Student: How can a small protein grip a surface where flexible, positively charged lysines and arginines lie among greasy side chains and exposed backbone? That is the problem at this site on a bacterial mRNA interferase.

The target: MPSMISYSRGDVILVDIAFSGAVGHKRRPAVVISTDTFNSAGIKLIVSAITSNLTPPFRPGDSWLNDWRGAGLLKPSAVRGVGATVDKSEIIRKLGILSARDFAMIEDAIAEIPGFHR

The starting 91-residue minibinder: RKIKGVDVDLFLYDSSKNGAPEFSIDMDVYFDNGEVKNVYGNDDKKAMMKAFKKLDKDEAKEILKQIDKLTDKLAIKIVKKFLSLVLLLLQ

Modelled complex:
Amino acid sequence: MPSMISYSRGDVILVDIAFSGAVGHKRRPAVVISTDTFNSAGIKLIVSAITSNLTPPFRPGDSWLNDWRGAGLLKPSAVRGVGATVDKSEIIRKLGILSARDFAMIEDAIAEIPGFHR
Amino acid sequence: RKIKGVDVDLFLYDSSKNGAPEFSIDMDVYFDNGEVKNVYGNDDKKAMMKAFKKLDKDEAKEILKQIDKLTDKLAIKIVKKFLSLVLLLLQ
């Protein structure tokens, strides 16, 4: 049977995927940014990578997490504006969920990359 | 070509087995000609050494000079350990 696990916007997951510029696959934390409609439609999710490298300069689209501990992360972290498409089969486990405040800030930061303004 | 910067992500996982945390290092080495060399490894010592052996002697020495600019002290400590081991093997 296919997996019955569902994923929602703001879920923090550990994935084994390739990100932009990578050769091969890497195990990295990421946050689900795709809508519930997209997530339920098939096997794909859209995620943004999480980084523990908080060294300036801050990149466009980066958003610092206010409550990284509550999200299931072990170190101060940020979400990168770089997105990736992943298959649900590439998810190792769920680590946690972003706070509503952190996710709202990430949405705003990510919207800047394609030039979407509300 | 010369190294203009280094980024390191240290990921810690609370699902570690036998009480020890599992971690991974994801390091990008940026060159002034626009090239990027990636070094990725898990806390398996053999896999980590294989990953760091992608660096030549001059690259390892230059990364050692620049790594203290990062803010993540644990990441710095781990990367320095493996760079030193690689330099010992490349003598």

Tutor: Every structure and outcome here is a computed view of the interface, and none is a laboratory measurement. Each round makes swaps in the binder and is compared with the running best.

Student: Round one puts asparagine in place of Tyr13, proline in place of Glu22 and glutamate in place of Asp26. On the target, the tyrosine touches Leu14 and Arg27's backbone, the original glutamate grazes Arg27, and the aspartate pairs with Lys26 and Arg28. What happens?

Tutor: It is a much poorer predicted binder, with no reliable placement. Losing the ring could hurt, as could proline within a strand.

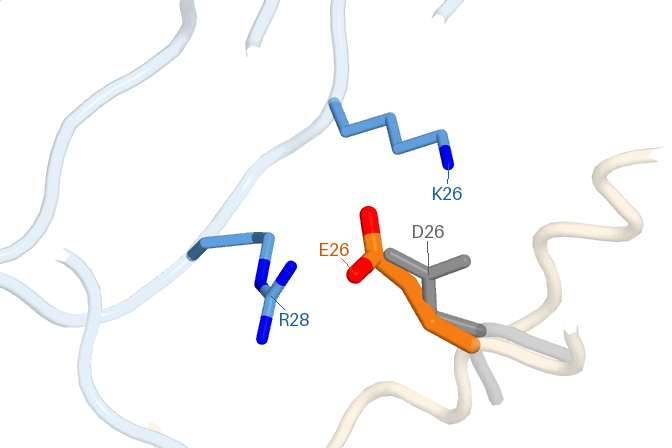
Glutamate in place of Asp26, overlaid on the earlier pose near target Lys26 and Arg28, with the old side chain gray, the new orange and target residues blue. Each close-up shows one of several predicted models, with close polar atoms joined by dashes; the text goes by what most predictions agree on, which may be fewer bonds.

Student: What about threonine in place of Asp7, glutamate in place of Asp9, arginine in place of Leu12 and glutamine in place of Asp72? The aspartates pair with target Arg59, Arg28 and Lys75 respectively; the leucine rests against target Leu74 and Lys75.

Tutor: That gives a poorer predicted binder of uncertain position. Making the binder more positive may not suit this basic surface.

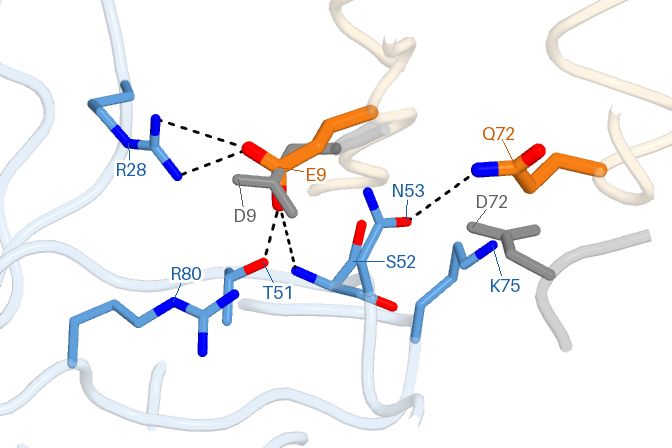
Glutamate in place of Asp9 and glutamine in place of Asp72, with target Arg28, Thr51 and Lys75.

Student: And arginine in place of Tyr40, with glutamate in place of Asp72? The tyrosine meets target Lys26 and Arg27's backbone; the aspartate, target Lys75.

Tutor: A far poorer predicted binder results, without a dependable pose. Arginine may be repelled by those basic neighbours.

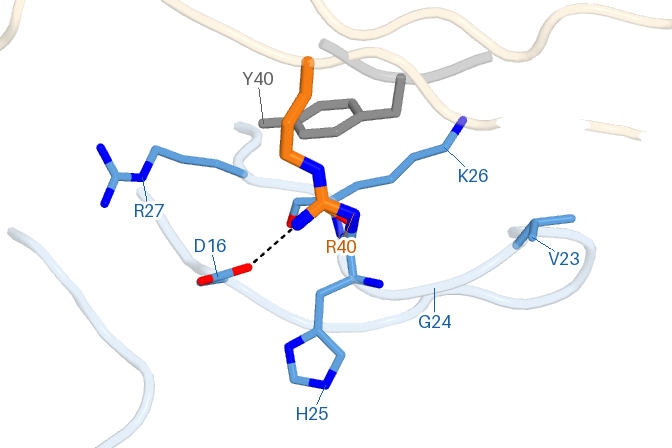
Arginine in place of Tyr40, near target Lys26 and Arg27.

Student: Round four has methionine in place of Arg1, glycine in place of Phe11 and histidine in place of Tyr40. The arginine has no lasting contact, the phenylalanine touches target Arg28 and Pro29, and the tyrosine leans on target Lys26.

Tutor: This is a poorer predicted binder, and its placement is unclear. Glycine removes packing and could loosen the strand.

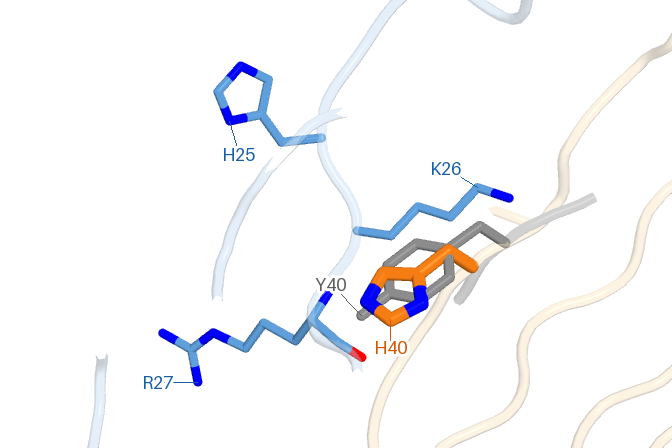
Histidine in place of Tyr40, near target His25, Lys26 and Arg27.

Student: Round five repeats histidine in place of Tyr40, alongside lysine in place of Asp14, which touches target Leu74.

Tutor: The pair makes a better predicted binder, now the running best. Lys14 hydrogen-bonds with target Gly72, Arg93 and Leu95, while His40 keeps tyrosine's partners. Binder Leu12 gains a backbone hydrogen bond to target Leu74. Added backbone bonding may outweigh salt bridges lost elsewhere, though neither swap is isolated.

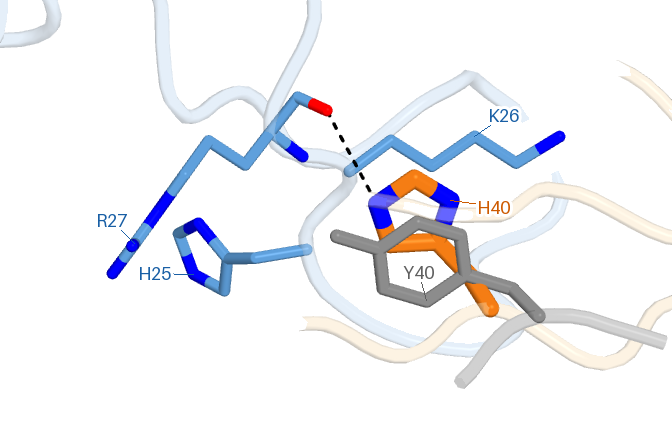
Histidine in place of Tyr40, beside target Lys26 and Arg27.

Student: Next come glutamate in place of Asp9, phenylalanine in place of Tyr13, and glutamine in place of both Asp26 and Asp72. In order, the originals contact target Thr51 through Asn53, Leu14 and Leu95, Lys26, and Lys75.

Tutor: It is a much poorer predicted binder, with no clear docking. Neutralizing acids that face lysines is one plausible cause.

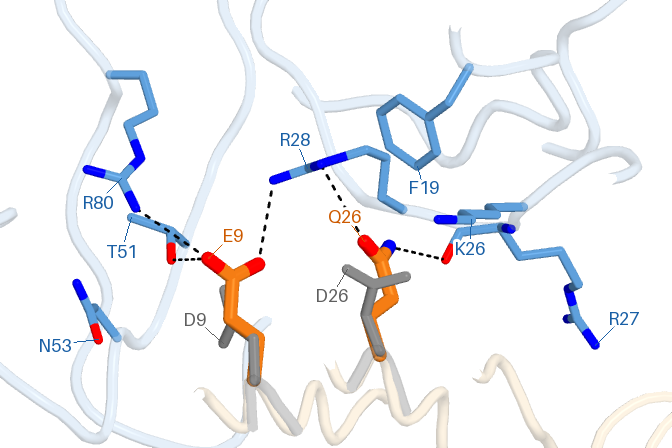
Glutamate in place of Asp9 and glutamine in place of Asp26, with target Lys26, Arg28 and Thr51.

Student: How about asparagine in place of Phe11, glutamine in place of Asp68 and proline in place of Ile76? Only the phenylalanine has steady partners, target Arg28 and Pro29.

Tutor: Together they give a poorer predicted binder. Asn11 keeps only target Pro29, and binder Leu10 and Asp72 lose contacts with target Lys75. Proline may disturb its helix and the preceding loop.

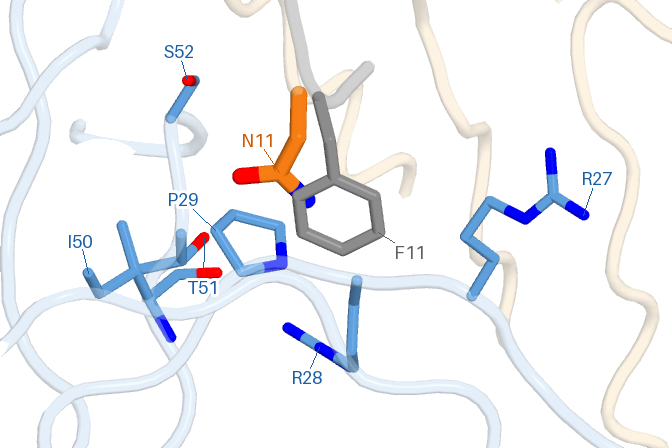
Asparagine in place of Phe11, near target Arg28 and Pro29.

Student: Round eight uses valine in place of Pro21, alanine in place of Asn42, glycine in place of Thr71 and asparagine in place of Asp72. The originals respectively touch target Leu74, graze its Arg27 and Thr55, and pair with its Lys75.

Tutor: The result is a far poorer predicted binder, lacking a trustworthy pose. Looser loops or the missing charge might be responsible.

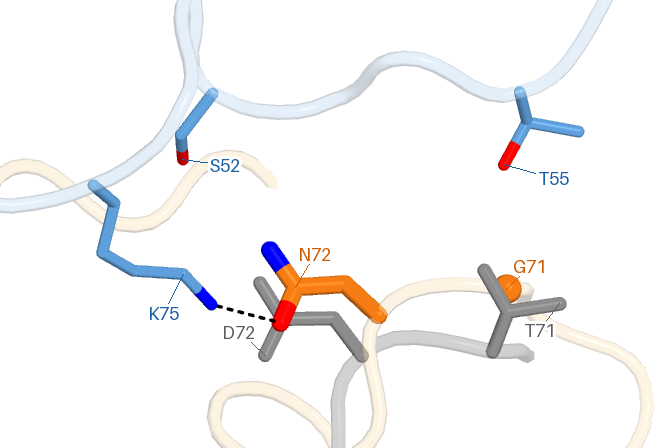
Asparagine in place of Asp72 and glycine in place of Thr71, with target Thr55 and Lys75.

Student: What of glutamate in place of Asn38, which touches target Val23, and glutamine in place of Ala51, which has no regular partner?

Tutor: That is a poorer predicted binder. Glu38 only brushes target Lys26, Gln51 brushes target Gly24, and binder His40 loses target Arg27. The new acid apparently earns little without a salt bridge.

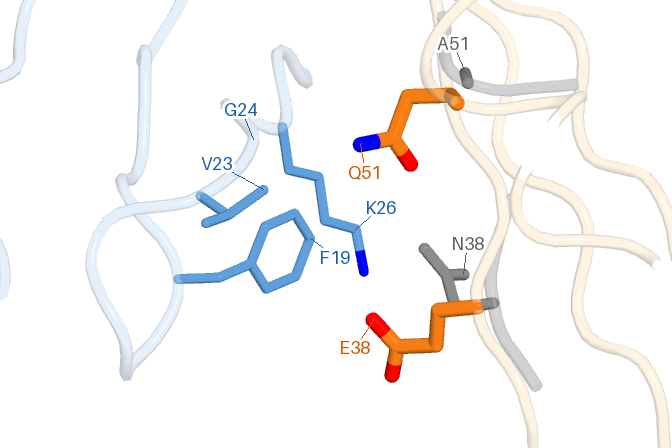
Glutamate in place of Asn38 and glutamine in place of Ala51, with target Val23, Gly24 and Lys26.

Student: Round ten puts tyrosine in place of Leu10, which contacts target Ser52 and Lys75, and aspartate in place of Glu22, now paired with target Arg93.

Tutor: It comes out a much poorer predicted binder. Both positions keep those partners, so the contacts don't explain the drop.

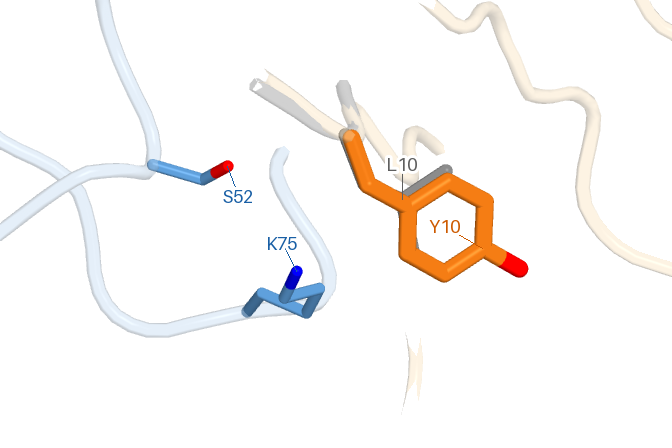
Tyrosine in place of Leu10, near target Ser52 and Lys75.

Student: And glutamine in place of Glu22, glutamate in place of Asp43 and tyrosine in place of Asp72? The originals respectively pair with target Arg93, skim its Arg27 and pair with its Lys75.

Tutor: This too is a far poorer predicted binder, with no settled placement. Removing salt-bridging charges probably contributes.

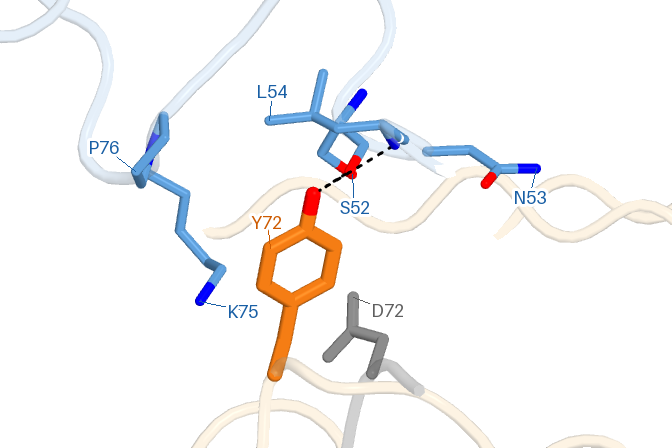
Tyrosine in place of Asp72, near target Ser52 and Lys75.

Student: Round twelve has asparagine in place of Phe11, glycine in place of Ser15, proline in place of Ser16 and aspartate in place of the binder's Leu74. The phenylalanine meets target Arg28 and Pro29, the serines lie by target Arg93, and the leucine has no steady contact.

Tutor: A better predicted binder emerges, and all four swaps carry forward. Asn11 touches target Pro29 and hydrogen-bonds to target Ser52's backbone, Asp74 pairs with target Lys75, and Pro16 rests on target Arg93. The added acid or reshaped loop may help; round seven suggests asparagine is no guarantee.

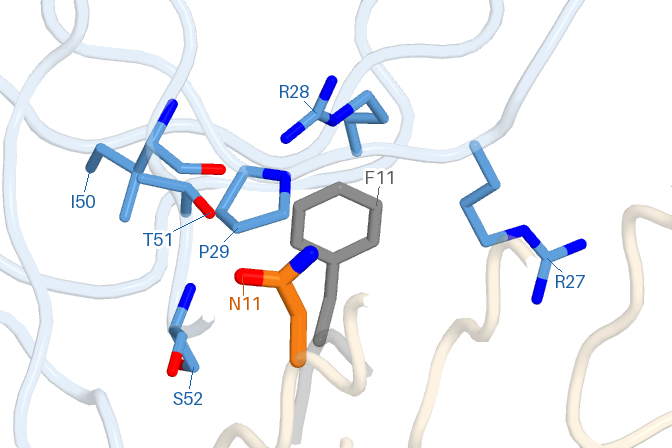
Asparagine in place of Phe11, near target Pro29 and Ser52.

Student: What about aspartate in place of Asn42, glutamine in place of Ala51 and glutamate in place of Lys77? Only the asparagine steadily touches the target, at Arg27.

Tutor: It is a comparable predicted binder, so the running best stays. Asp42 forms a salt bridge with target Arg27, but binder His40 lets go of that residue, perhaps cancelling the gain.

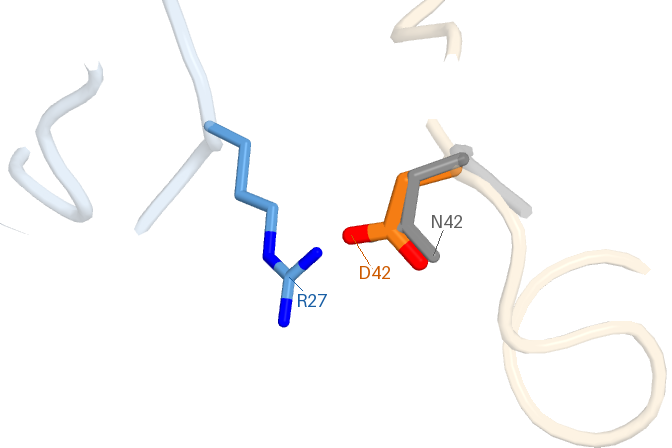
Aspartate in place of Asn42, beside target Arg27.

Student: Round fourteen puts asparagine in place of Asp72 and lysine in place of Asp74. Both acids pair with target Lys75.

Tutor: That makes a poorer predicted binder. Those salt bridges vanish, suggesting that negative charge belongs here.

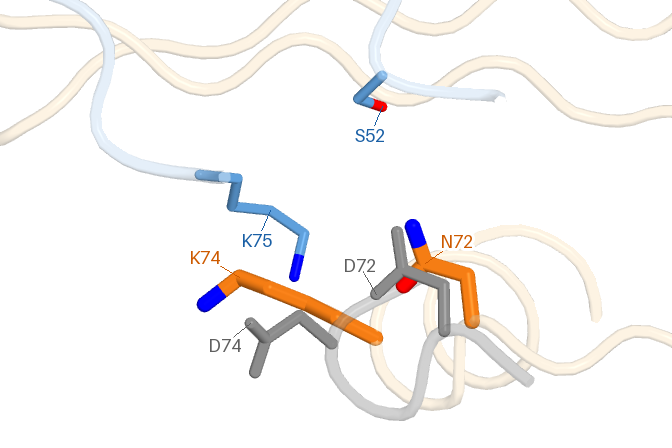
Asparagine in place of Asp72 and lysine in place of Asp74, with target Ser52 and Lys75.

Student: Then arginine in place of Val8, phenylalanine in place of Leu12 and arginine in place of Lys14? On the target, the valine grazes Asn53, the leucine meets Leu74 and Lys75, and the lysine meets Gly72 and Arg93.

Tutor: They yield a much poorer predicted binder. Those contacts survive, but binder Asp9 loses target Asn53, and binder Asp74 its salt bridge. Extra bulk or charge may displace them.

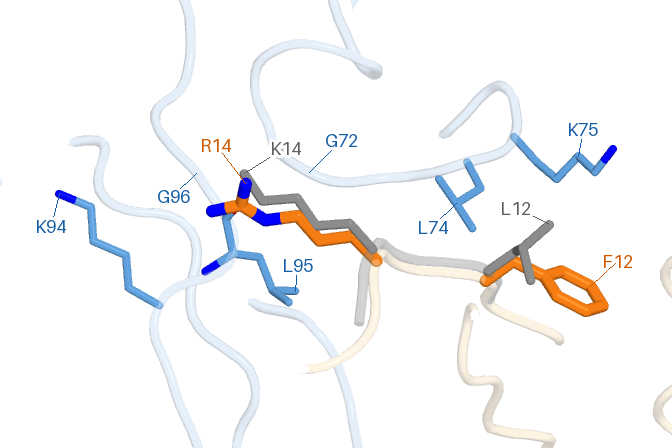
Arginine in place of Lys14 and phenylalanine in place of Leu12, with target Gly72, Leu74 and Lys75.

Student: Round sixteen has leucine in place of both Tyr13 and Gly15, and valine in place of Pro16. The tyrosine nestles among target Leu14, Pro29, Leu73 and Leu95; the others lie by target Arg93.

Tutor: It is a far poorer predicted binder, with no convincing pose. Leucine may fit that greasy patch less well, or the loop may lose its shape.

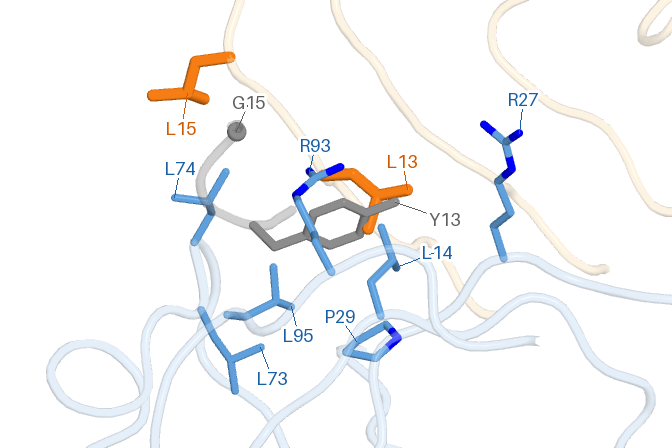
Leucine in place of Tyr13 and Gly15, with target Leu14, Pro29, Arg93 and Leu95.

Student: Suppose aspartate in place of Asn42 and glutamine in place of Ala51 return, with leucine in place of Asn11, which contacts target Pro29 and Ser52?

Tutor: This better predicted binder becomes the running best. Leu11 lies against target Pro29, Ile50 and Thr51, while binder Asp42 and Glu22 pair with target Arg27. The other two swaps made no net difference in round thirteen, albeit alongside Glu77, so leucine's nonpolar packing is the likeliest cause.

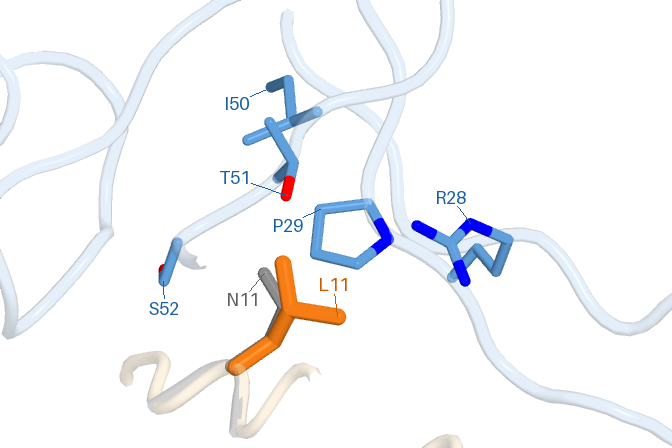
Leucine in place of Asn11, near target Pro29, Ile50 and Thr51.

Student: And valine in place of Pro21, lysine in place of Glu22 and glycine in place of Asp43? On the target, the proline touches Leu74, the glutamate pairs with Arg27 and Arg93, and the aspartate skims Arg27.

Tutor: That gives a much poorer predicted binder whose position is unresolved. A lysine between arginines would probably be repelled.

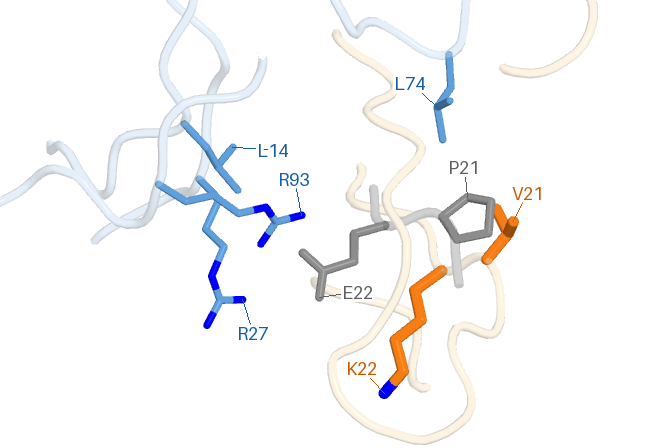
Lysine in place of Glu22 and valine in place of Pro21, with target Arg27, Leu74 and Arg93.

Student: Which design is best overall?

Tutor: Round seventeen's, a far better predicted binder than the start. It carries Leu11, Lys14, Gly15, Pro16, His40, Asp42, Gln51 and Asp74.

Its sequence: RKIKGVDVDLLLYKGPKNGAPEFSIDMDVYFDNGEVKNVHGDDDKKAMMKQFKKLDKDEAKEILKQIDKLTDKDAIKIVKKFLSLVLLLLQ

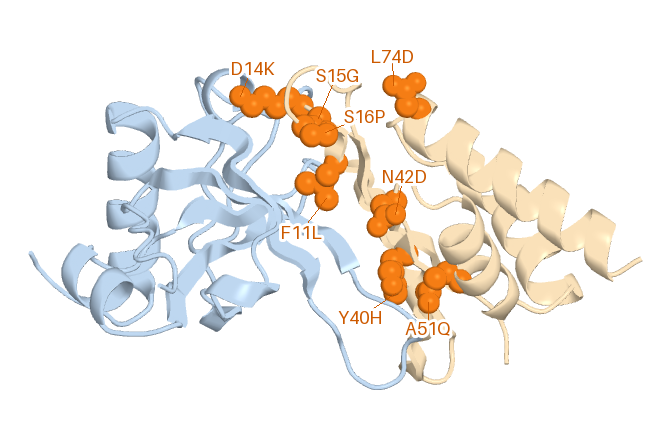
The whole final complex, with the target pale blue, the binder pale orange and side chains that differ from the start as orange spheres.

Student: So what does this target want?

Tutor: The predictions favor a greasy strand anchored by backbone hydrogen bonds. Binder Leu11 covers target Pro29 and Ile50, binder Tyr13 sets its ring among the target's leucines, and binder Leu12 and Lys14 bond to the backbone of target Leu74 and Gly72. Binder His40 adds a ring against target Phe19 and Lys26.

Around that, they favor binder acids facing target bases: Asp9 with Arg28, Glu22 with Arg27 and Arg93, Asp26 with Lys26 and Arg28, and Asp72 with Lys75. Although the swaps come in groups, the pattern argues against neutralizing or reversing those acids, replacing Tyr13, enlarging Leu10 or Leu12 to aromatics, or putting proline inside a strand or helix.